The starting design is a 65-residue, three-helix minibinder: SDDDAKELKEVGGDIDTFDDLAAALKQMLLNQIERAKGEDKEVQEAAKKHYITGMLLLDIAMDVH

Its target is an aspartyl/asparaginyl/proline hydroxylase domain-containing protein from Pseudomonadota: MRNFLKIADGVNVTPLLNAIYRKPELWKADDFLRKFPQGPFEDTETIYLRFQDHVPCETEEQVELYKQNKLAGYDLHECPWREEAKELPEARAHIMTLMAATGATRLGRCMINRIKAGGRIFPHADSPWHASYWDRYHIVIQSEPGNVFRCGDEQVWMRPGEVWWFQNAIEHEVVNNSAEDRIHLVVDLRF

Here is the predicted structure of the unmutated complex.
Amino acid sequence: MRNFLKIADGVNVTPLLNAIYRKPELWKADDFLRKFPQGPFEDTETIYLRFQDHVPCETEEQVELYKQNKLAGYDLHECPWREEAKELPEARAHIMTLMAATGATRLGRCMINRIKAGGRIFPHADSPWHASYWDRYHIVIQSEPGNVFRCGDEQVWMRPGEVWWFQNAIEHEVVNNSAEDRIHLVVDLRF
Amino acid sequence: SDDDAKELKEVGGDIDTFDDLAAALKQMLLNQIERAKGEDKEVQEAAKKHYITGMLLLDIAMDVH
């Protein structure tokens, strides 16, 4: 496969899975795009562990400068730890282990995504300004049979305890054709 | 909001892709700026800020997945 690489398996994700289920209130993070019922995120919720801060651009010129990483005083790629991460030290342990194992030089976004049973993420490619800078990894926490991750003309079922890289610059989509939530820990790394 | 979702449907019709969503959201937010032109300065500035914030948030959110 060109668009997927499994880099590990047999990771003990059960402590993190249990911690997530003990704290369902964490899933109430910003859901702006969930409010669009035809949108690609209607079936999803996210826990933001590391994410960029809001940048109060006032003009389209400032937005374009920010997206080129040229807005003075800001770094487009800086993703500080969020307060929610203090509630899930189990996730941080997996993230730091992955960073050390790969030899990455920078840690970007870290998010826990869930897709409800029977839900999906519509086909899309990540933006060039993000995908040209970051390599995206998935640590699989919960994924029952019937979950399909497509990237280009390739597809896989990623299983719990596996760690994968995928090519997020190419069109991809996810279908959760199972009776349970699909839960992945997503980690952006730079080399 | 429910009002934004209804307006988005009216502007964009059937949204089948992220590109359809992005185009419809942009047009919806521009329409809100145009409607605000008949209002006082505070409303006009809020509509412009909403457009800028919305477009930036859309770009950021598309890369969550």
């Amino acid at each position: 496969m060109r668009n997927f690489l499994k880099i590990a398996d047999g990771v003990n994700v059960t402590p993190l899975l249990n911690a997530i289920y003990r704290k369902p209130e964490l899933w109430k993070a910003d859901d702006f795009l969930r409010k669009f019922p035809q949108g690609p995120f209607e079936d999803t919720e996210t826990i933001y562990l590391r994410f960029q801060d809001h940048v109060p651009c006032e003009t389209e010129e400032q937005v374009e400068l920010y997206k080129q990483n040229k807005l003075a005083g800001y770094d487009l790629h800086e993703c500080p730890w969020r307060e929610e991460a203090k509630e899930l030290p189990e996730a941080r342990a997996h993230i730091m282990t992955l960073m050390a194992a790969t030899g990455a030089t920078r840690l970007g976004r870290c998010m826990i995504n869930r897709i409800k049973a029977g839900g999906r993420i519509f086909p899309h490619a990540d933006s060039p300004w993000h995908a040209s800078y970051w390599d995206r990894y998935h640590i699989v926490i919960q994924s029952e049979p019937g979950n399909v991750f497509r990237c280009g003309d390739e597809q896989v079922w990623m299983r719990p305890g596996e760690v994968w890289w995928f090519q997020n610059a190419i069109e991809h989509e996810v279908v959760n054709n199972s009776a349970e939530d699909r839960i992945h820990l997503v980690v952006d790394l730079r080399f | 909001s429910d009002d934004d979702a209804k307006e988005l449907k009216e502007v964009g019709g059937d949204i089948d892709t992220f590109d359809d969503l992005a185009a419809a959201l942009k047009q919806m937010l521009l329409n809100q700026i145009e409607r605000a032109k008949g209002e006082d300065k505070e409303v006009q500035e809020a509509a412009k800020k909403h457009y800028i914030t919305g477009m930036l948030l859309l770009d950021i959110a598309m890369d969550v997945h």

The binder's first two helices rest against the target loop spanning Phe36 to Phe41. Its third helix runs past target Glu60 and Tyr66, and its tail reaches strands bearing Arg109, Arg136 and His172. All structures and binding effects here are a prediction model's presumably reasonable guesses, not measurements.

Each variant is compared with its parent, the best design so far.

## Asp63Asn

Q: What does Asp63Asn do at the end of helix 3?

A: Predicted binding is unchanged. Asparagine removes a like-charge pairing with target Asp126 and keeps the hydrogen bonds to Ser127, Arg109 and Arg136, suggesting that the repulsion costs little. Asp63 stays.

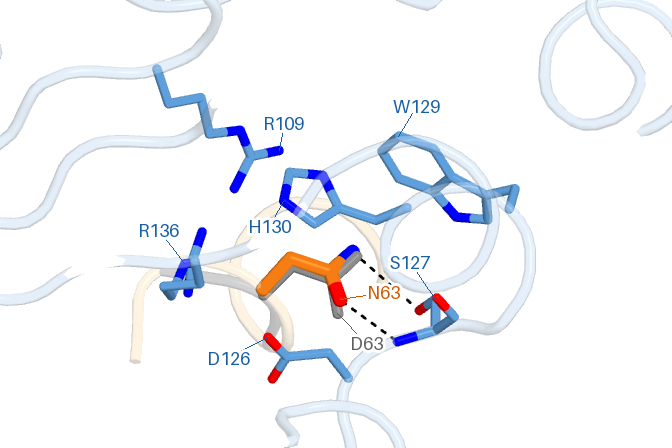
Asp63Asn, with the old side chain gray, the new one orange, and target residues including Asp126 and Ser127 blue. These views use one predicted model apiece and draw its polar contacts as dashes; the discussion ignores those that don't recur across predictions.

## Ala5Gln

Q: How does Ala5Gln in helix 1 fare?

A: It is predicted to be harmless, but brings no gain and is dropped. Alanine rests on target Pro37, whereas glutamine only grazes Gln38, so this contact seems dispensable.

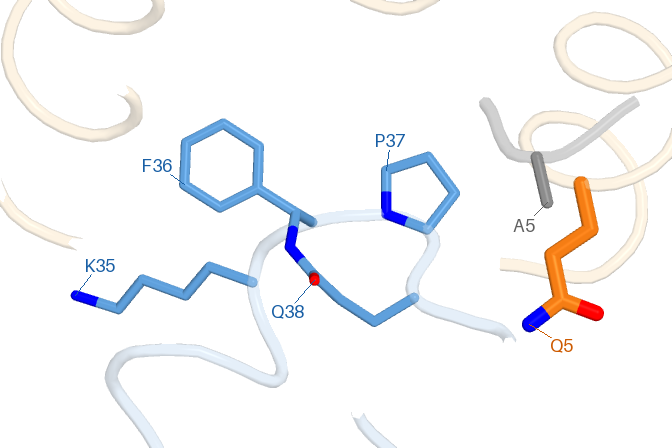
Ala5Gln beside target Pro37 and Gln38.

## Leu57Phe

Q: What happens when Leu57Phe adds a ring to helix 3?

A: Predicted affinity increases. Leucine touches target Phe32, while phenylalanine lies against Leu33 and Phe36, and binder Leu29 also gains contact with Phe36. The broader side chain probably covers this hydrophobic patch better. This variant becomes the parent.

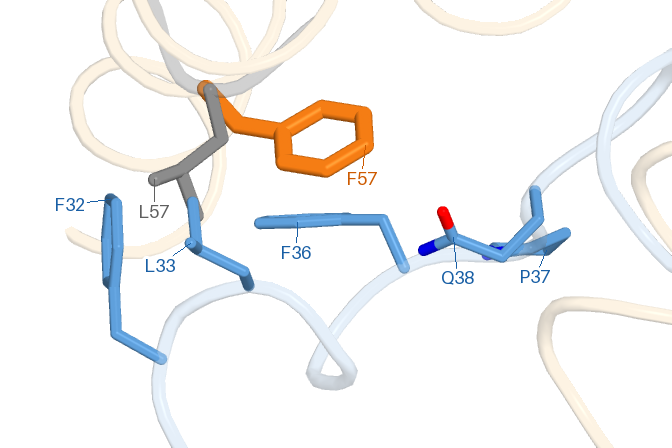
Leu57Phe among target Phe32, Leu33 and Phe36.

## Ala61Ile

Q: What comes of enlarging another helix 3 residue with Ala61Ile?

A: Computed binding goes down. Alanine only brushes target Leu33. Isoleucine reaches Phe51, but the binder shifts and its Asp4 and Leu8 leave target Pro37. There may be too little room for the branched side chain, and Ala61 stays.

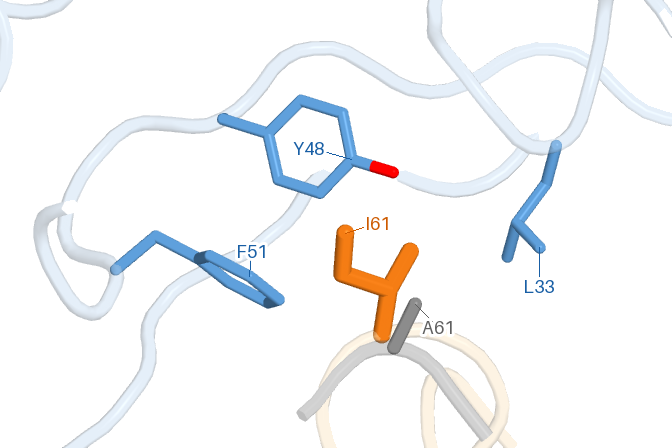
Ala61Ile near target Leu33 and Phe51.

## Asp59Tyr

Q: How does Asp59Tyr in helix 3 compare?

A: Predicted affinity holds steady. Aspartate contacts target Lys67, and tyrosine adds contact with Leu76 and hydrogen bonds to Trp129 and the Lys67 backbone. Binder Asp63 loses its backbone bond to target Arg109, perhaps offsetting these gains. The parent stands.

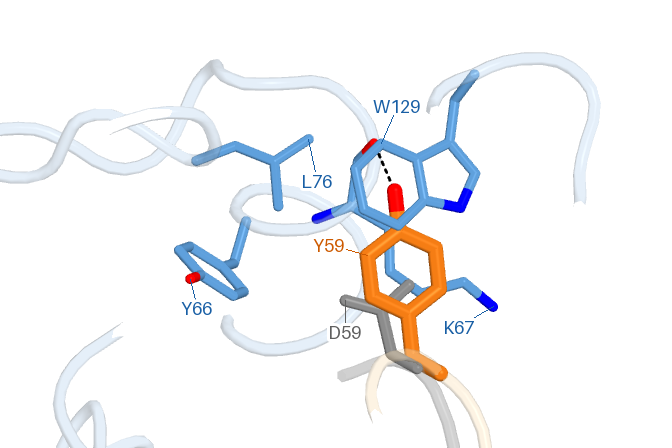
Asp59Tyr with target Lys67, Leu76 and Trp129.

## Met55Val

Q: What does shortening a helix 3 side chain with Met55Val do?

A: Computed binding stays level. Both residues touch target Val63, so the smaller hydrophobic group appears sufficient. The parent keeps methionine.

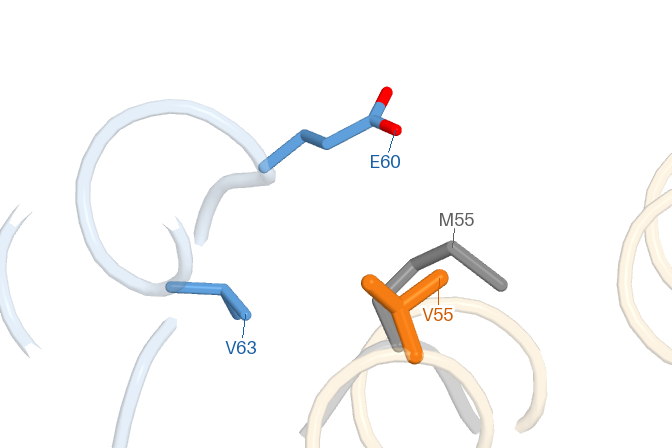
Met55Val near target Glu60 and Val63.

## Leu21Tyr

Q: What is the effect of Leu21Tyr in helix 2?

A: Predicted binding is greatly improved. Leucine sits against target Gln38 and Pro40, whereas tyrosine covers Pro37, Gly39 and Pro40 and hydrogen-bonds to the Pro37 backbone. Binder Phe18 also gains a backbone bond with target Pro123. A ring that can stack on proline and offer a hydroxyl to exposed backbone plausibly suits this loop. The change is carried forward.

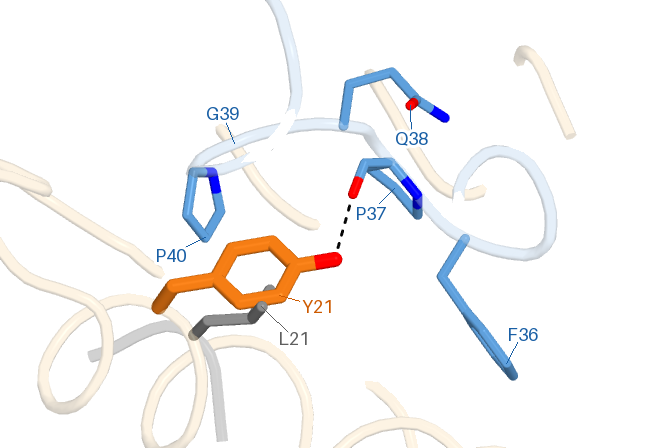
Leu21Tyr along target Pro37, Gly39 and Pro40.

## Met62Gln

Q: How does Met62Gln, late in helix 3, fare?

A: Predicted binding is essentially unchanged. Glutamine keeps methionine's contact with target Ser127 and adds a hydrogen bond to the Ala125 backbone, which may only repay the cost of taking the amide out of water. The parent stands.

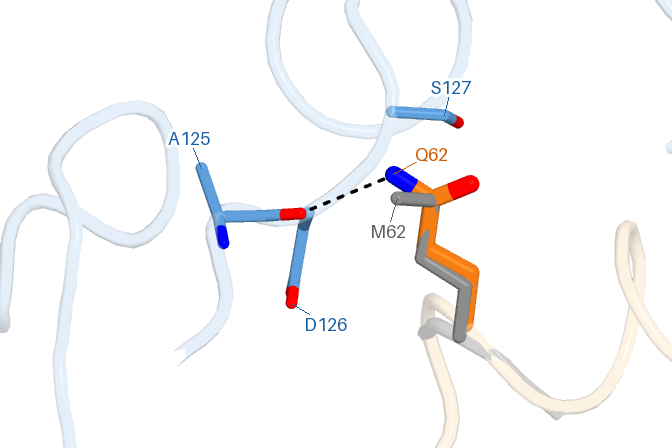
Met62Gln beside target Ala125 and Ser127.

## Asp16Lys, Asp59Ala and Met62Gln

Q: What happens when Asp16Lys, in the loop before helix 2, joins Asp59Ala and Met62Gln?

A: The combination is predicted to be helpful, and all three changes are kept. Lys16, like aspartate, only skims target Phe122 and Pro123, though binder Ile15 and Thr17 now settle against them. Ala59 touches target Tyr66 as well as Lys67, and Gln62 again bonds to the Ala125 backbone. Met62Gln alone makes no difference, so the gain presumably needs at least one of the others, but neither can be singled out.

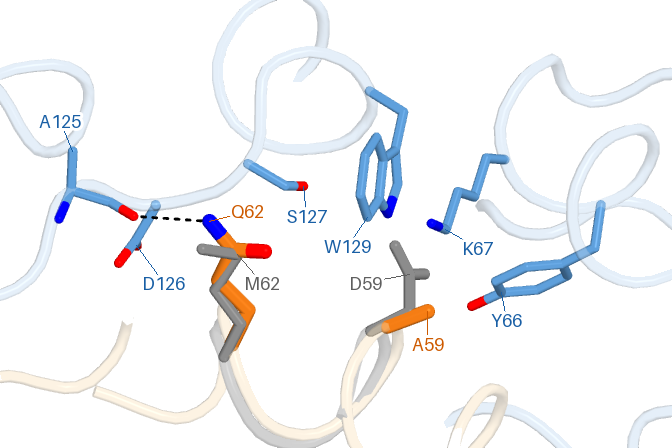
Met62Gln and Asp59Ala with target Tyr66, Lys67, Ala125 and Ser127.

## Ile52Arg

Q: What does Ile52Arg, a new positive charge on helix 3, do?

A: Predicted affinity decreases, so Ile52 stays. Both residues lie along target Glu58, Thr59 and Glu60. Arginine adds hydrogen bonds to the Cys57 and Glu58 backbone but forms no salt bridge, while binder Tyr51 loses its hydrogen bond to Glu60. That exchange may be unfavorable despite the acidic surroundings.

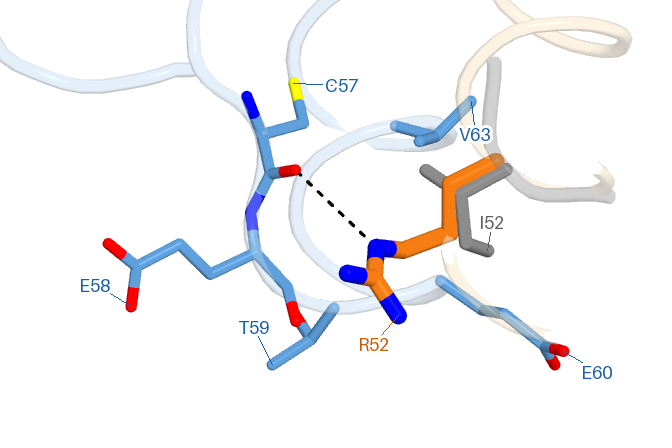
Ile52Arg alongside target Cys57 through Glu60.

## His50Arg

Q: What about His50Arg on the same helix?

A: This change is predicted to be harmless, though it is not kept. Either side chain leans on target Phe36, perhaps because both offer a flat group to the ring.

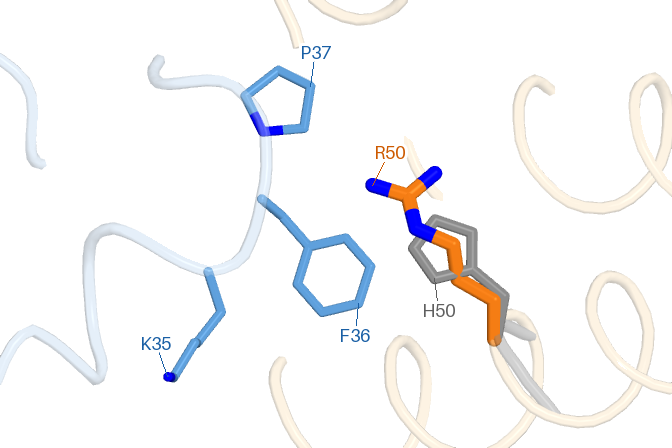
His50Arg next to target Phe36.

## Leu56Asp

Q: How does Leu56Asp in helix 3 compare?

A: Predicted binding is reduced. Leucine nestles against target Val55, Cys57 and Tyr66, which aspartate hardly reaches. A short, charged group likely suits this nonpolar patch poorly, and a new salt bridge from binder Lys26 to target Glu60 does not compensate. Leu56 stays.

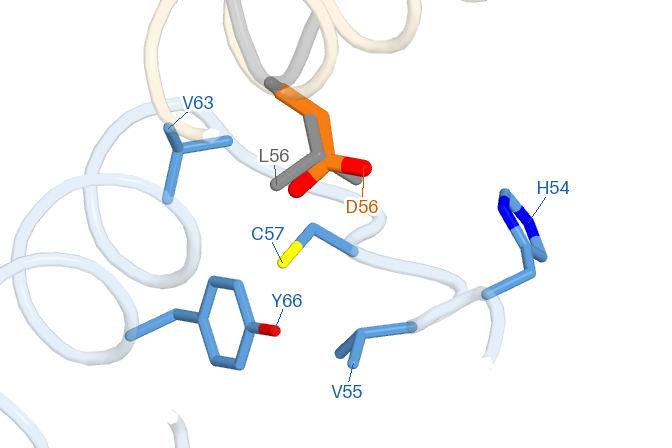
Leu56Asp facing target Val55, Cys57 and Tyr66.

## Ile60Leu

Q: What follows from Ile60Leu, an isomer swap in helix 3?

A: It is predicted to be harmful and is dropped. Leucine keeps isoleucine's contacts with target Phe51, Gln52 and Tyr66 but loses Phe32. Farther away, binder Phe18 loses its backbone bond with target Pro123. The branch position may influence how the whole binder sits.

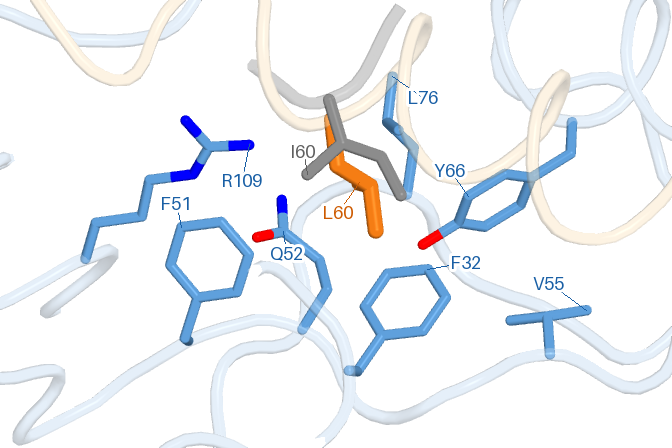
Ile60Leu among target Phe32, Phe51, Gln52 and Tyr66.

## Leu8Ile, Phe18Gln and Ile52Leu

Q: What do Leu8Ile, Phe18Gln and Ile52Leu, one in each helix, do together?

A: Computed binding goes down sharply, and none is kept. Ile8 still touches target Pro37, and Leu52 still lies along Glu58 to Glu60. Gln18 retains target Phe41 but loses Pro40, His124 and the backbone bond with Pro123. Losing the ring is a plausible cause, though this variant cannot separate the three changes.

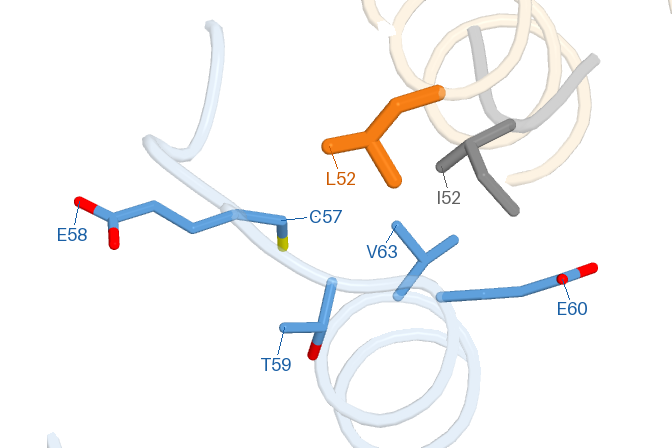
Ile52Leu beside target Glu58, Thr59 and Glu60.

## Ser1Leu

Q: What does Ser1Leu do at the binder's N-terminus?

A: Predicted affinity is about the same. Serine has no lasting target contact and leucine merely grazes Lys35 and Pro37, probably too loosely to matter. Ser1 stays.

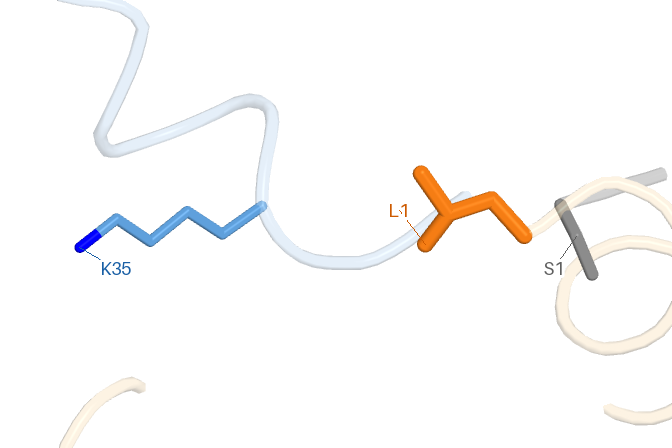
Ser1Leu near target Lys35.

## Thr17Ser

Q: How does Thr17Ser fare in the loop before helix 2?

A: Predicted binding is unchanged. Threonine rests on target Pro123, while serine only brushes it and Phe122, suggesting that the methyl group adds little. Thr17 stays.

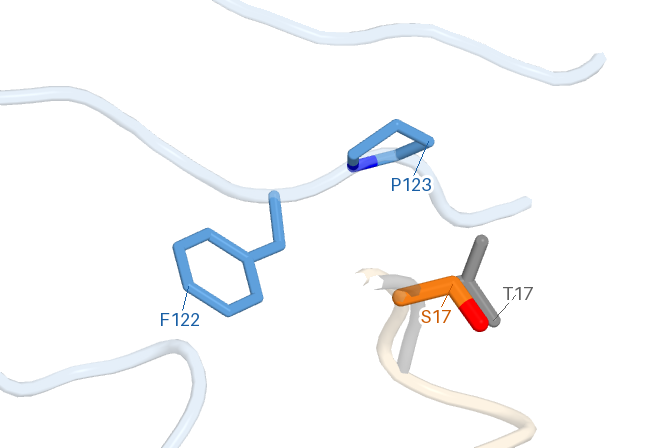
Thr17Ser beside target Phe122 and Pro123.

## What this target wants

The best design carries Leu57Phe, Leu21Tyr, Asp16Lys, Asp59Ala and Met62Gln. Its interface is modelled with confidence, and its predicted binding is greatly improved over the start.

Final sequence: SDDDAKELKEVGGDIKTFDDYAAALKQMLLNQIERAKGEDKEVQEAAKKHYITGMLFLAIAQDVH

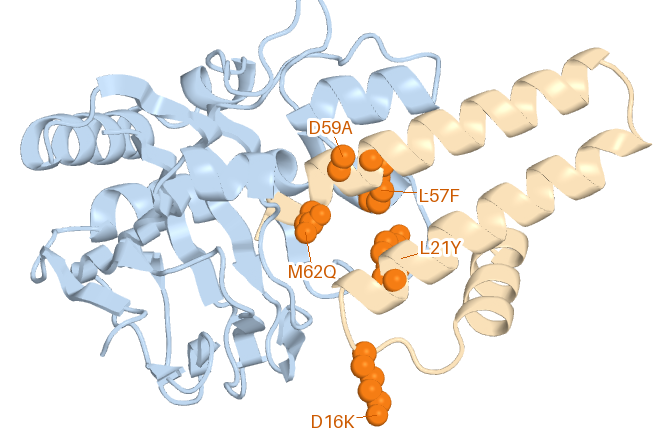
The final complex, with the target pale blue, the binder pale orange and side chains that differ from the start as orange spheres.

The predictions favor aromatic residues against the target's Phe32 to Phe41 stretch: tyrosine at binder position 21, phenylalanine at 57 and, less certainly, phenylalanine at 18. Along helix 3 they favor closely fitting nonpolar side chains, with Ile52 along target Glu58 to Glu60, Leu56 against Val55 and Tyr66, Ile60 against Phe32 and Phe51, and a small alanine at 61. Binder residues 63 to 65 make backbone hydrogen bonds to target Arg109, Arg136 and His172, although no variant tests side chains 64 or 65.

Binder positions 1, 5, 17, 50, 55, 59, 62 and 63 tolerate the changes tried, and an extra hydrogen bond alone does not ensure higher predicted affinity. Lys16, Ala59 and Gln62 are supported only as a set. The predictions disfavor arginine at 52, aspartate at 56, leucine at 60, added bulk at 61, and the combination of Ile8, Gln18 and Leu52.